User: The target is a putative pterin-4-alpha-carbinolamine dehydratase from Micrococcaceae.

Target sequence: MSPDEVLNTEELERNLQRLPGWSYEAGTLRTRVACASAQQAIDLFAEIAELAQQAEHHPDVDWRFDKLLIALTSHDVGGKITARDVALAQQISHAVLAAQADLG

Starting antibody Fv: VH: EVQLVQSGAEVKKPGSSVKVSCKASGGTFSNAIVSWVRQAPGQGLEWMGVIYLILGTTNYAQKFQGRVTITADESTSTAYMELSSLRSEDTAVYYCARMSGAKEEKLKGYYWGQGTLVTVSS VL: NFMLTQPHSVSESPGKTVTISCTRSSGKIFEKLVQWYQQRPGSAPTTVIYDKNNRPSGVPDRFSGSIDSSSNSASLTISGLKTEDEADYYCQSNDAFRQHMVFGGGTKLTVL

Predicted complex (target, then binder):
Amino acid sequence: MSPDEVLNTEELERNLQRLPGWSYEAGTLRTRVACASAQQAIDLFAEIAELAQQAEHHPDVDWRFDKLLIALTSHDVGGKITARDVALAQQISHAVLAAQADLG
Amino acid sequence: EVQLVQSGAEVKKPGSSVKVSCKASGGTFSNAIVSWVRQAPGQGLEWMGVIYLILGTTNYAQKFQGRVTITADESTSTAYMELSSLRSEDTAVYYCARMSGAKEEKLKGYYWGQGTLVTVSS
Amino acid sequence: NFMLTQPHSVSESPGKTVTISCTRSSGKIFEKLVQWYQQRPGSAPTTVIYDKNNRPSGVPDRFSGSIDSSSNSASLTISGLKTEDEADYYCQSNDAFRQHMVFGGGTKLTVL
């Protein structure tokens, strides 16, 4: 599947099975990250920013003290989910779990 | 108590494969993040790859991509590492190291298996 | 990719304090996980510090970890040195993008 290909409903459901802690709502993939401290949330946000820069694809991130609210969508295809969103969501999941923060 | 018990030492010929097991007890294995790390005689620690049980995904160090396969069997709480196309420089002690991918009060940081010596000789 | 650089060896007398450095070549170390492992000859590594400055249960409080952002380094400090502290010490950090664990080259601590 090319990185720009929009996922149909069946593909989206399959990929969500491999993204525990993420949900789909209104054209976006969403998760919530709960950290042990505000400092951990800051540090984890910095790692997520590095991932986004390398992928040339950026989530919306809402930092609230020791929590991050993360939303992914592909604006260049009308706010739909593509393989780029799924790939970045998985990388974010790896970073969150390695930091022993809570995902979902 | 968290424990990781690995399979016994092996002697292998060049070109063959080895599969090392790592049985976990304690904690919740389905939450585990299990890394495989090796150490050649007199050398430092070298990361080979990881499996994230929560996600069901793996990531391998570039050096080992194509030769290493890391799997897990949740019914036996056992992780496996298989290294193929063995060479003499693969002679090392192979360790599994486990952490929790979720907050577990008794599982802070990495816990290590006892190591498995794999000797590759002609 | 990045490297973690440790001194090859350090030594100090019993009862004194030693500090082992771990310098990260790229990426800000204070934003990353940092672990320290002790490995005695013939034994598996054991964790003495996780996530920069935390001690697992059973690790004496004379072991401490710290970060120096200006030098982009981590340090393991062992006070009140005992002969049983003689071991190899490895720092480890992460690269969320490519590698889960990257190890320093290790430091041989001799207690004389």
């Amino acid at each position: 599947m090319s990185p720009d290909e929009v996922l149909n409903t069946e593909e989206l459901e399959r990929n969500l099975q491999r993204l525990p802690g993420w949900s789909y709502e209104a054209g976006t993939l969403r998760t919530r990250v709960a950290c042990a401290s505000a400092q951990q949330a800051i540090d984890l946000f910095a790692e997520i920013a590095e991932l986004a820069q390398q992928a040339e694809h950026h989530p919306d991130v809402d930092w609230r003290f020791d929590k991050l609210l993360i939303a992914l969508t592909s604006h260049d295809v009308g706010g739909k989910i593509t393989a780029r969103d799924v790939a970045l969501a998985q990388q974010i999941s790896h970073a969150v779990l390695a930091a022993q923060a809570d995902l979902g | 108590e968290v424990q990781l018990v690995q399979s016994g030492a092996e002697v292998k010929k060049p070109g063959s494969s080895v599969k090392v097991s790592c049985k976990a007890s304690g904690g919740t294995f389905s939450n585990a993040i299990v890394s495989w790390v090796r150490q050649a005689p007199g050398q430092g620690l070298e990361w080979m790859g990881v499996i994230y049980l929560i996600l069901g995904t793996t990531n391998y160090a570039q050096k080992f991509q194509g030769r290493v396969t890391i799997t897990a069997d949740e019914s036996t709480s056992t992780a496996y590492m298989e290294l193929s196309s063995l060479r003499s420089e693969d002679t090392a002690v192979y360790y599994c190291a486990r952490m929790s991918g979720a907050k577990e009060e008794k599982l802070k940081g990495y816990y290590w298996g006892q190591g498995t010596l794999v000797t590759v000789s002609s | 990719n990045f490297m973690l650089t440790q001194p090859h060896s350090v030594s100090e007398s019993p009862g004194k304090t030693v500090t082992i450095s771990c310098t990260r070549s790229s990426g800000k170390i204070f934003e990353k996980l940092v672990q320290w492992y002790q490995q005695r000859p013939g034994s598996a590594p054991t964790t003495v510090i996780y996530d920069k400055n935390n001690r697992p249960s059973g690790v004496p409080d004379r072991f401490s970890g710290s970060i120096d952002s200006s030098s982009n380094s981590a340090s393991l400090t062992i006070s009140g040195l005992k002969t049983e502290d003689e071991a190899d010490y490895y720092c480890q950090s992460n690269d969320a993008f490519r590698q889960h664990m990257v190890f320093g080259g290790g430091t041989k601590l001799t207690v004389l």

Advisor: Every structure and binding effect described here is computed rather than measured.

User: I number each chain sequentially, marking the binder's heavy and light chains H: and L: and leaving target residues unprefixed. L:His100, in CDR-L3, rests against Ala98. How would you rate L:His100 to Tyr as a modification?

Advisor: Beneficial, the prediction says, so this mutant becomes the incumbent. The tyrosine has no lasting target contact, and L:Asn94 loses its hydrogen bond to Glu47. However, H:Thr57 now packs against His94, and H:Lys103 gains hydrogen bonds with Cys35 and Asp102. The benefit may be indirect, since the tyrosine's own contacts do not explain it.

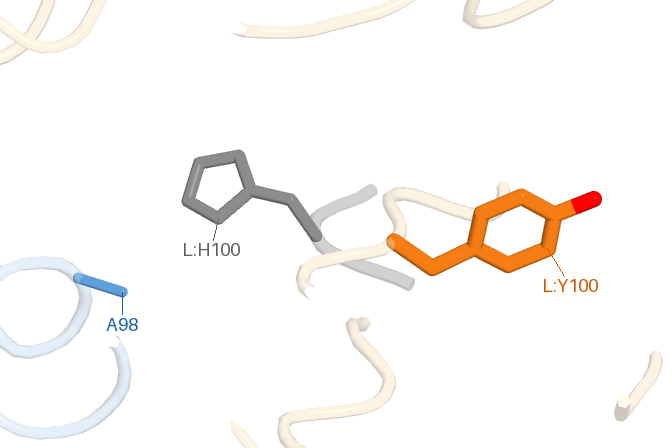
L:His100 to Tyr beside Ala98, with the old side chain gray, the new one orange and the target blue. Throughout, dashed lines are the polar contacts of just the one model drawn; the description keeps to bonds found in a majority of the models.

User: H:Tyr52, in CDR-H2, lies against His94 and Leu97, while H:Lys108, in CDR-H3, grazes Gln100. Does H:Tyr52 to His with H:Lys108 to Gln improve binding?

Advisor: No, it makes predicted binding far worse. The mutant has no reliable pose from which to read contacts, and this pair alone cannot show which mutation is responsible.

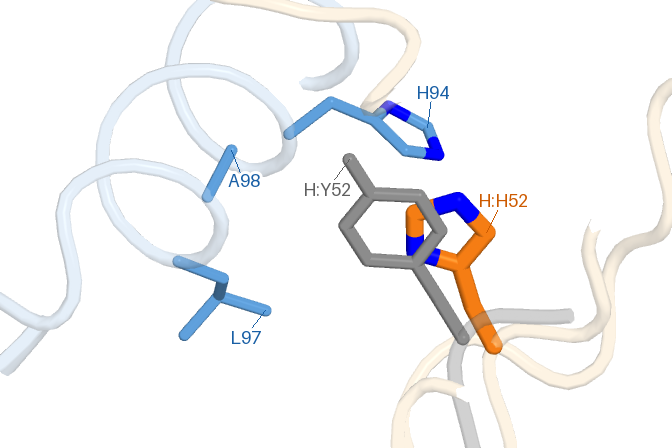
H:Tyr52 to His, overlaid on the incumbent's pose near His94, Leu97 and Ala98.

User: H:Ile33, in CDR-H1, contacts Leu97, and the backbone of H:Leu107, in CDR-H3, hydrogen-bonds to Gln100. My colleague thinks H:Ile33 to Val with H:Leu107 to Glu binds more poorly than the incumbent. Is that true?

Advisor: Yes, it is predicted to bind much more poorly, and its placement is uncertain. Trimming a hydrophobic contact could hurt, as could adding a charge beside a backbone hydrogen bond, but the effects are not separated here.

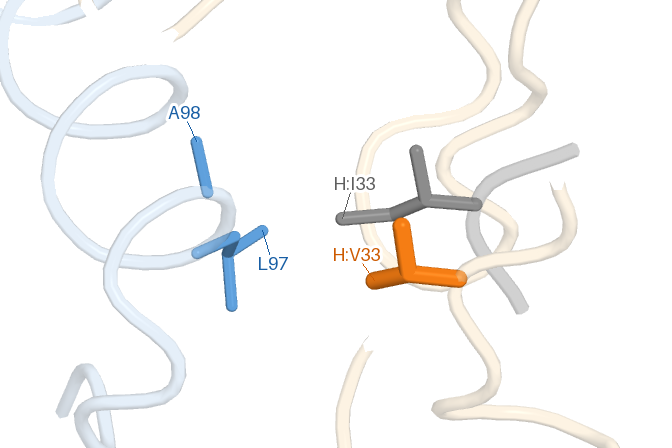
H:Ile33 to Val, with Leu97 and Ala98.

User: In CDR-H3, H:Ser100 bonds to Gln100 through its backbone, and H:Gly101 brushes Leu97 and Ala101. Does H:Ser100 to Tyr with H:Gly101 to Ile represent an improvement?

Advisor: No, a large predicted regression, with no dependable pose. Two bulkier neighbours may keep the loop from bringing its backbone up to Gln100.

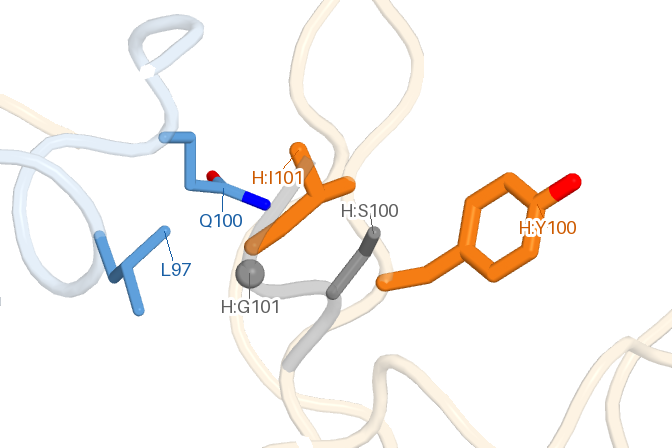
H:Ser100 to Tyr and H:Gly101 to Ile, overlaid on the incumbent's pose near Leu97 and Gln100.

User: H:Lys103, in CDR-H3, touches Cys35, Ala36 and Asp102. It hydrogen-bonds to the backbone of Cys35 and, through its own backbone, to Asp102. Rate H:Lys103 to Tyr.

Advisor: Very harmful, according to the prediction. No clear binding mode emerges. A rigid, neutral ring probably cannot replace a flexible, positively charged side chain next to the acidic Asp102.

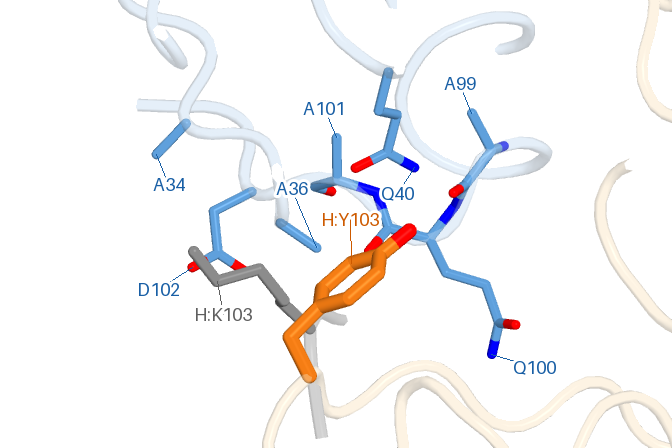
H:Lys103 to Tyr, overlaid on the incumbent's pose near Ala36, Gln100 and Asp102.

User: Does H:Gly101 to Ile improve binding by itself, at that glancing contact with Leu97 and Ala101?

Advisor: No, computed binding is far worse, again without a trustworthy pose, so this mutation is damaging even with H:Ser100 intact. Glycine may allow a backbone shape that the beta-branched isoleucine resists.

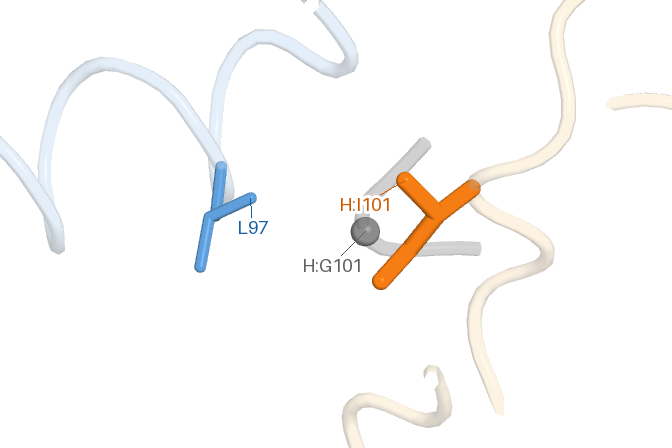
H:Gly101 to Ile beside Leu97.

User: My colleague expects H:Ile33 to Val alone, at the Leu97 contact, to weaken binding. What is your opinion?

Advisor: The prediction agrees, and the loss is large. Valine, one carbon shorter, keeps no steady hold on the target, and H:Lys103 loses its Cys35 hydrogen bond and Ala36 contact. New packing of H:Ile54 against Pro20 and a salt bridge from L:Arg98 to Glu47 do not compensate. Isoleucine's extra reach probably helps seat the heavy chain.

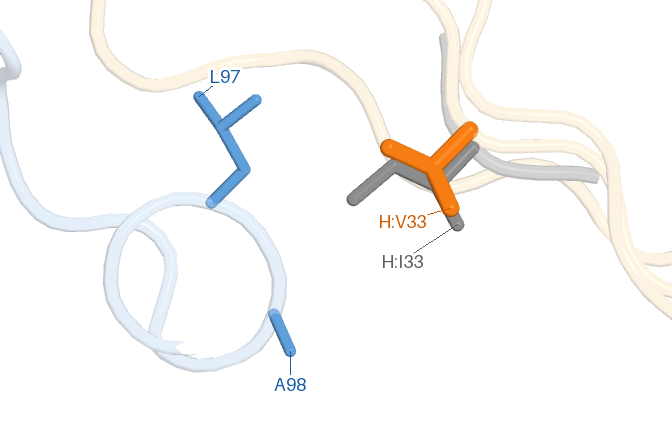
H:Ile33 to Val near Leu97 and Ala98.

User: Does H:Tyr52 to His alone, changing the ring that covers His94 and Leu97, represent an improvement?

Advisor: No, a severe regression in modelled binding, even with H:Lys108 retained. The pose is unresolved, but the smaller, more polar histidine plausibly covers this patch less well.

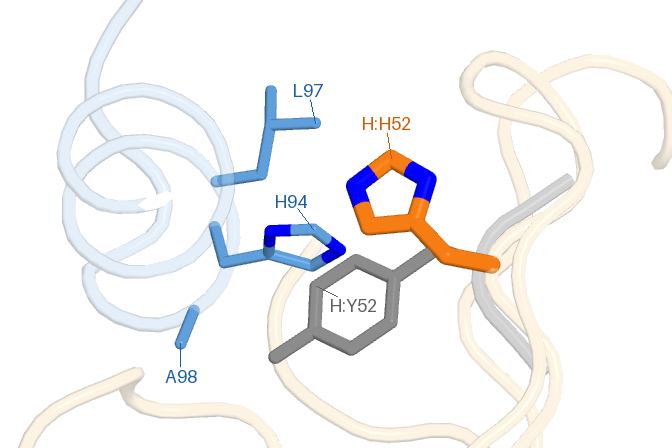
H:Tyr52 to His, superimposed on the incumbent's pose with His94, Leu97 and Ala98.

User: Rate H:Gly101 to Tyr, replacing the glycine that skims Leu97 and Ala101.

Advisor: Harmful to predicted binding, though less so than isoleucine. The tyrosine leans on Gln100, but H:Lys103 loses its hydrogen bonds to Cys35 and Asp102 and its contact with Ala36. The ring seems to gain one contact at the cost of disturbing the loop further along.

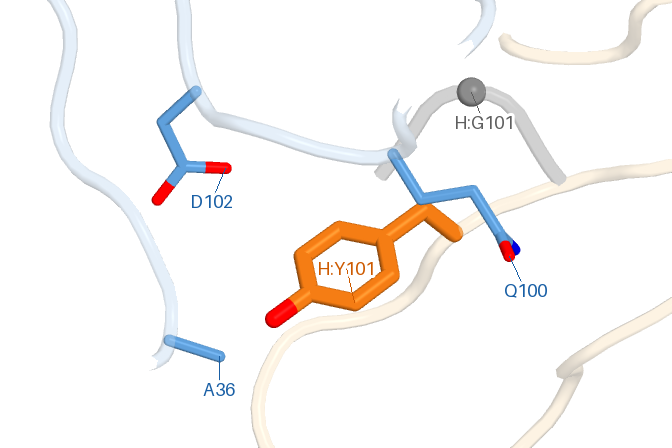
H:Gly101 to Tyr near Ala36, Gln100 and Asp102, with the incumbent overlaid on the mutant's pose.

User: H:Met99, in CDR-H3, sits against Ala98 and Gln100, and H:Ile33 against Leu97. Does H:Met99 to Tyr with H:Ile33 to Val improve binding?

Advisor: No, binding is expected to be far worse. Valine does reach Leu97 here, and the tyrosine touches Gln100 and hydrogen-bonds to its backbone. But H:Ser100 loses its bond to Gln100, H:Lys103 loses its Cys35 bond and Ala36 contact, and L:Asp51 approaches Gln40 and the like-charged Asp43. Valine was already very costly alone, so we can only say that tyrosine does not rescue it.

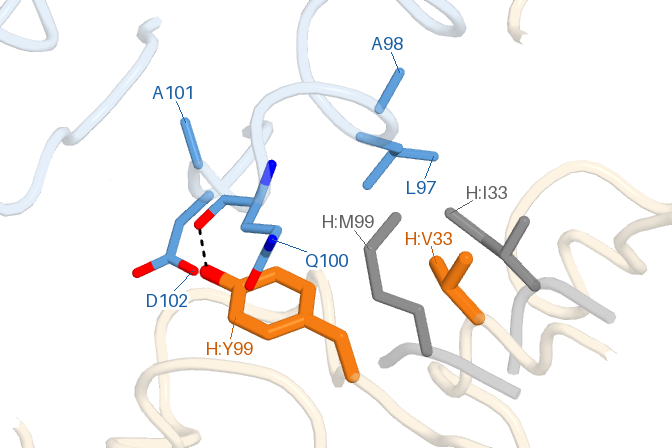
H:Met99 to Tyr and H:Ile33 to Val, with Leu97, Ala98 and Gln100.

User: L:Asn94, in CDR-L3, has no stable target contact in the incumbent. Is my colleague correct that L:Asn94 to Glu binds more poorly?

Advisor: Yes, by a wide predicted margin. With no credible pose, contacts cannot explain the loss, though repulsion between the new carboxylate and nearby Glu47 is one possibility.

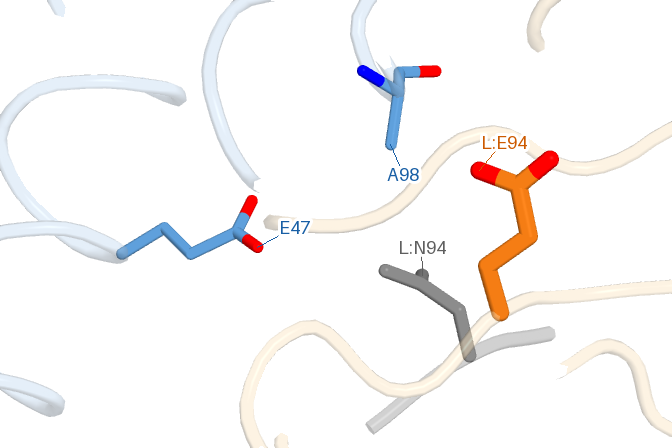
L:Asn94 to Glu, with Glu47 and Ala98.

User: Does H:Gly101 to Met, at the faint contact with Leu97 and Ala101, represent an improvement?

Advisor: No, a large computed regression, without a settled pose. Branched, aromatic and flexible side chains all fall short here. Tyrosine is the largest yet costs least, so glycine's backbone freedom may matter more than size alone.

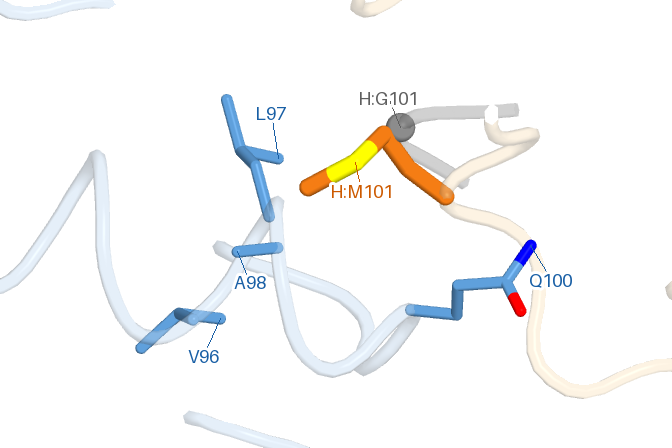
H:Gly101 to Met, overlaid on the incumbent's pose near Val96, Leu97 and Gln100.

User: L:Lys52, in CDR-L2, forms a salt bridge with Asp43. How do you rate L:Lys52 to Tyr?

Advisor: Most likely very harmful, going by the prediction. The binder cannot be placed with confidence. Tyrosine has no positive charge to offer Asp43, which suggests that the salt bridge matters.

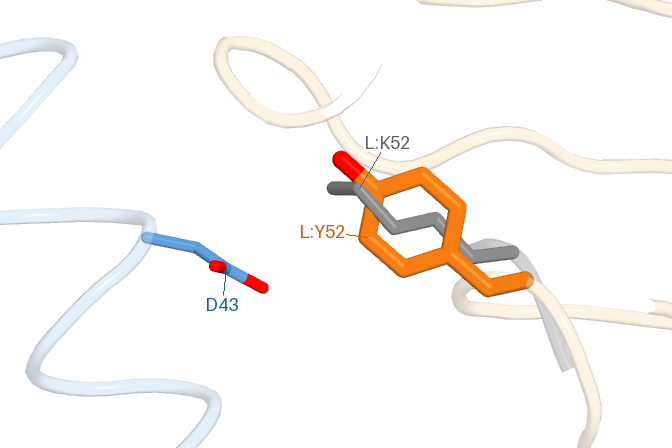
L:Lys52 to Tyr, overlaid on the incumbent's pose beside Asp43.

User: H:Leu55, in CDR-H2, nestles among Pro20, Ser93, His94 and Leu97. Does H:Leu55 to Tyr improve binding?

Advisor: No, predicted binding falls sharply, and no convincing pose remains. A niche that fits leucine may be too tight for a long, flat ring with a polar tip.

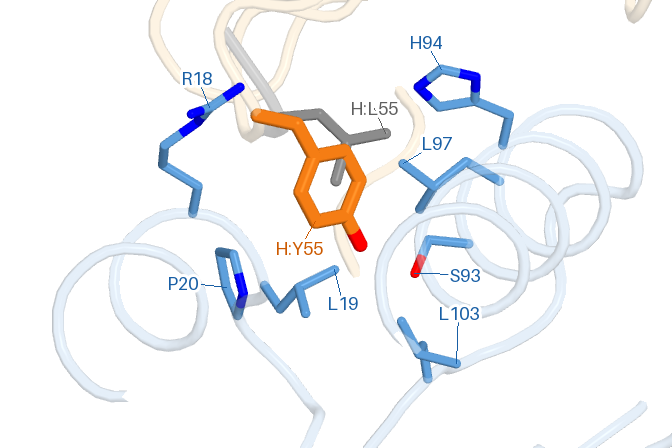
H:Leu55 to Tyr among Pro20, Ser93, His94 and Leu97.

User: H:Ala102, in CDR-H3, just reaches Gln100 and Asp102, and L:Lys32, in CDR-L1, forms a salt bridge with Glu50. My colleague suspects that H:Ala102 to His with L:Lys32 to Arg weakens binding. Do you agree?

Advisor: Yes, modelled binding is much weaker. Arginine keeps the Glu50 bridge, but histidine finds no steady partner, the pose shifts, and H:Lys103 loses both hydrogen bonds and its Ala36 contact. That hints at a disturbed CDR-H3, although neither mutation is isolated.

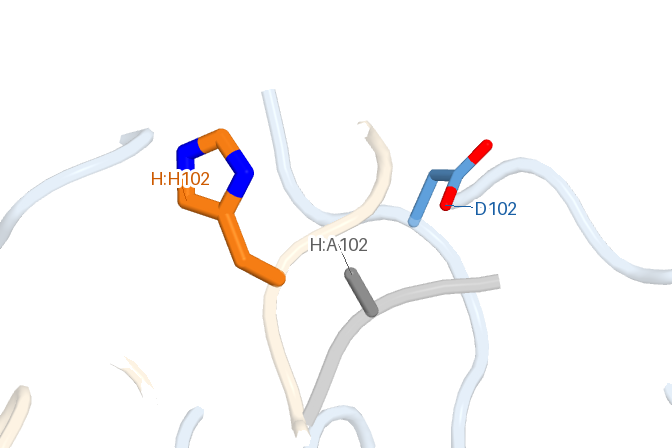
H:Ala102 to His beside Asp102.

User: L:Glu31, in CDR-L1, touches Ala46 and lies close to Glu50, which is also negative. Does L:Glu31 to Thr represent an improvement?

Advisor: Yes, a predicted improvement, and it joins L:Tyr100 in the incumbent. Threonine keeps the Ala46 contact and hydrogen-bonds to Glu47, while neighbouring L:Lys32 gains packing and a salt bridge with Glu47. Removing a negative charge probably lets the loop settle against this acidic helix.

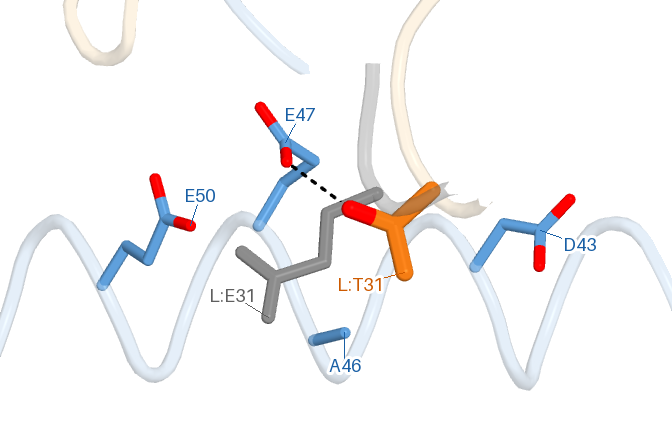
L:Glu31 to Thr, with Asp43, Ala46, Glu47 and Glu50.

User: H:Ser100 makes its backbone hydrogen bond to Gln100, and L:Leu33, in CDR-L1, rests on Ala98 and Ala99. Rate H:Ser100 to Gly with L:Leu33 to Arg.

Advisor: Beneficial, as computed, and both mutations are carried forward. Glycine preserves the backbone bond, while arginine still touches Ala99 and adds a salt bridge to Glu47. H:Ala102 now packs against Ala101 and Asp102, and H:Lys103 trades its packing there and its backbone bond for a salt bridge with Asp102. Better charge pairing and a more pliable CDR-H3 may both contribute, but neither mutation can be credited alone.

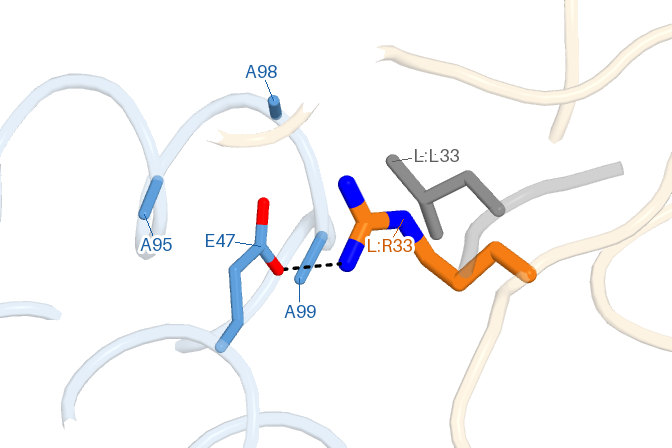
L:Leu33 to Arg, with Glu47, Ala95, Ala98 and Ala99.

User: Which design is best overall?

Advisor: The incumbent that carries L:His100 to Tyr, L:Glu31 to Thr, H:Ser100 to Gly and L:Leu33 to Arg. It is predicted to bind far better than the start, with a confidently modelled interface.

Its sequence: VH: EVQLVQSGAEVKKPGSSVKVSCKASGGTFSNAIVSWVRQAPGQGLEWMGVIYLILGTTNYAQKFQGRVTITADESTSTAYMELSSLRSEDTAVYYCARMGGAKEEKLKGYYWGQGTLVTVSS VL: NFMLTQPHSVSESPGKTVTISCTRSSGKIFTKRVQWYQQRPGSAPTTVIYDKNNRPSGVPDRFSGSIDSSSNSASLTISGLKTEDEADYYCQSNDAFRQYMVFGGGTKLTVL

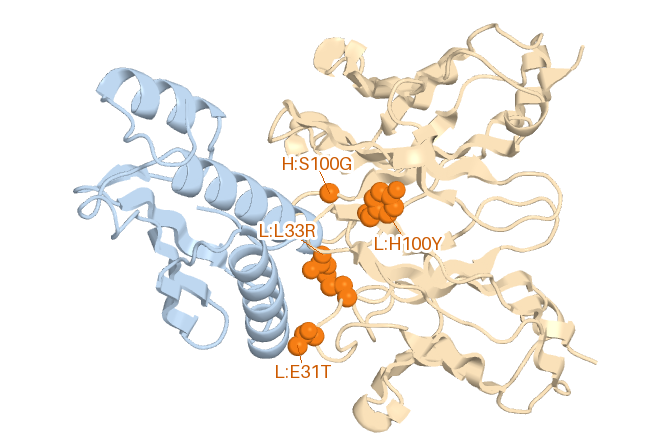
The whole final complex, with the target pale blue, the binder pale orange and side chains that differ from the start as orange spheres.

User: What does this target want from a binder?

Advisor: The predictions favor closely fitted hydrophobic side chains around His94 and Leu97: isoleucine at H:33, tyrosine at H:52 and leucine at H:55. Shrinking either of the first two or enlarging the third is very costly.

Along Gln100 to Asp102, they favor a CDR-H3 that offers backbone hydrogen bonds to Gln100, with glycine at H:101 and lysine at H:103. Glycine also suits H:100, at least alongside L:Arg33. Added bulk in this stretch is best avoided.

Facing the acidic helix, they favor positive charge on the light chain. In the best design, L:Lys52 pairs with Asp43, L:Arg33 with Glu47 and L:Lys32 with Glu50. A small, neutral threonine suits L:31, and tyrosine is preferred to histidine at L:100 for reasons the contacts leave open. The predictions argue against glutamate at L:31 or L:94, and against trading the lysine at L:52 for a neutral ring.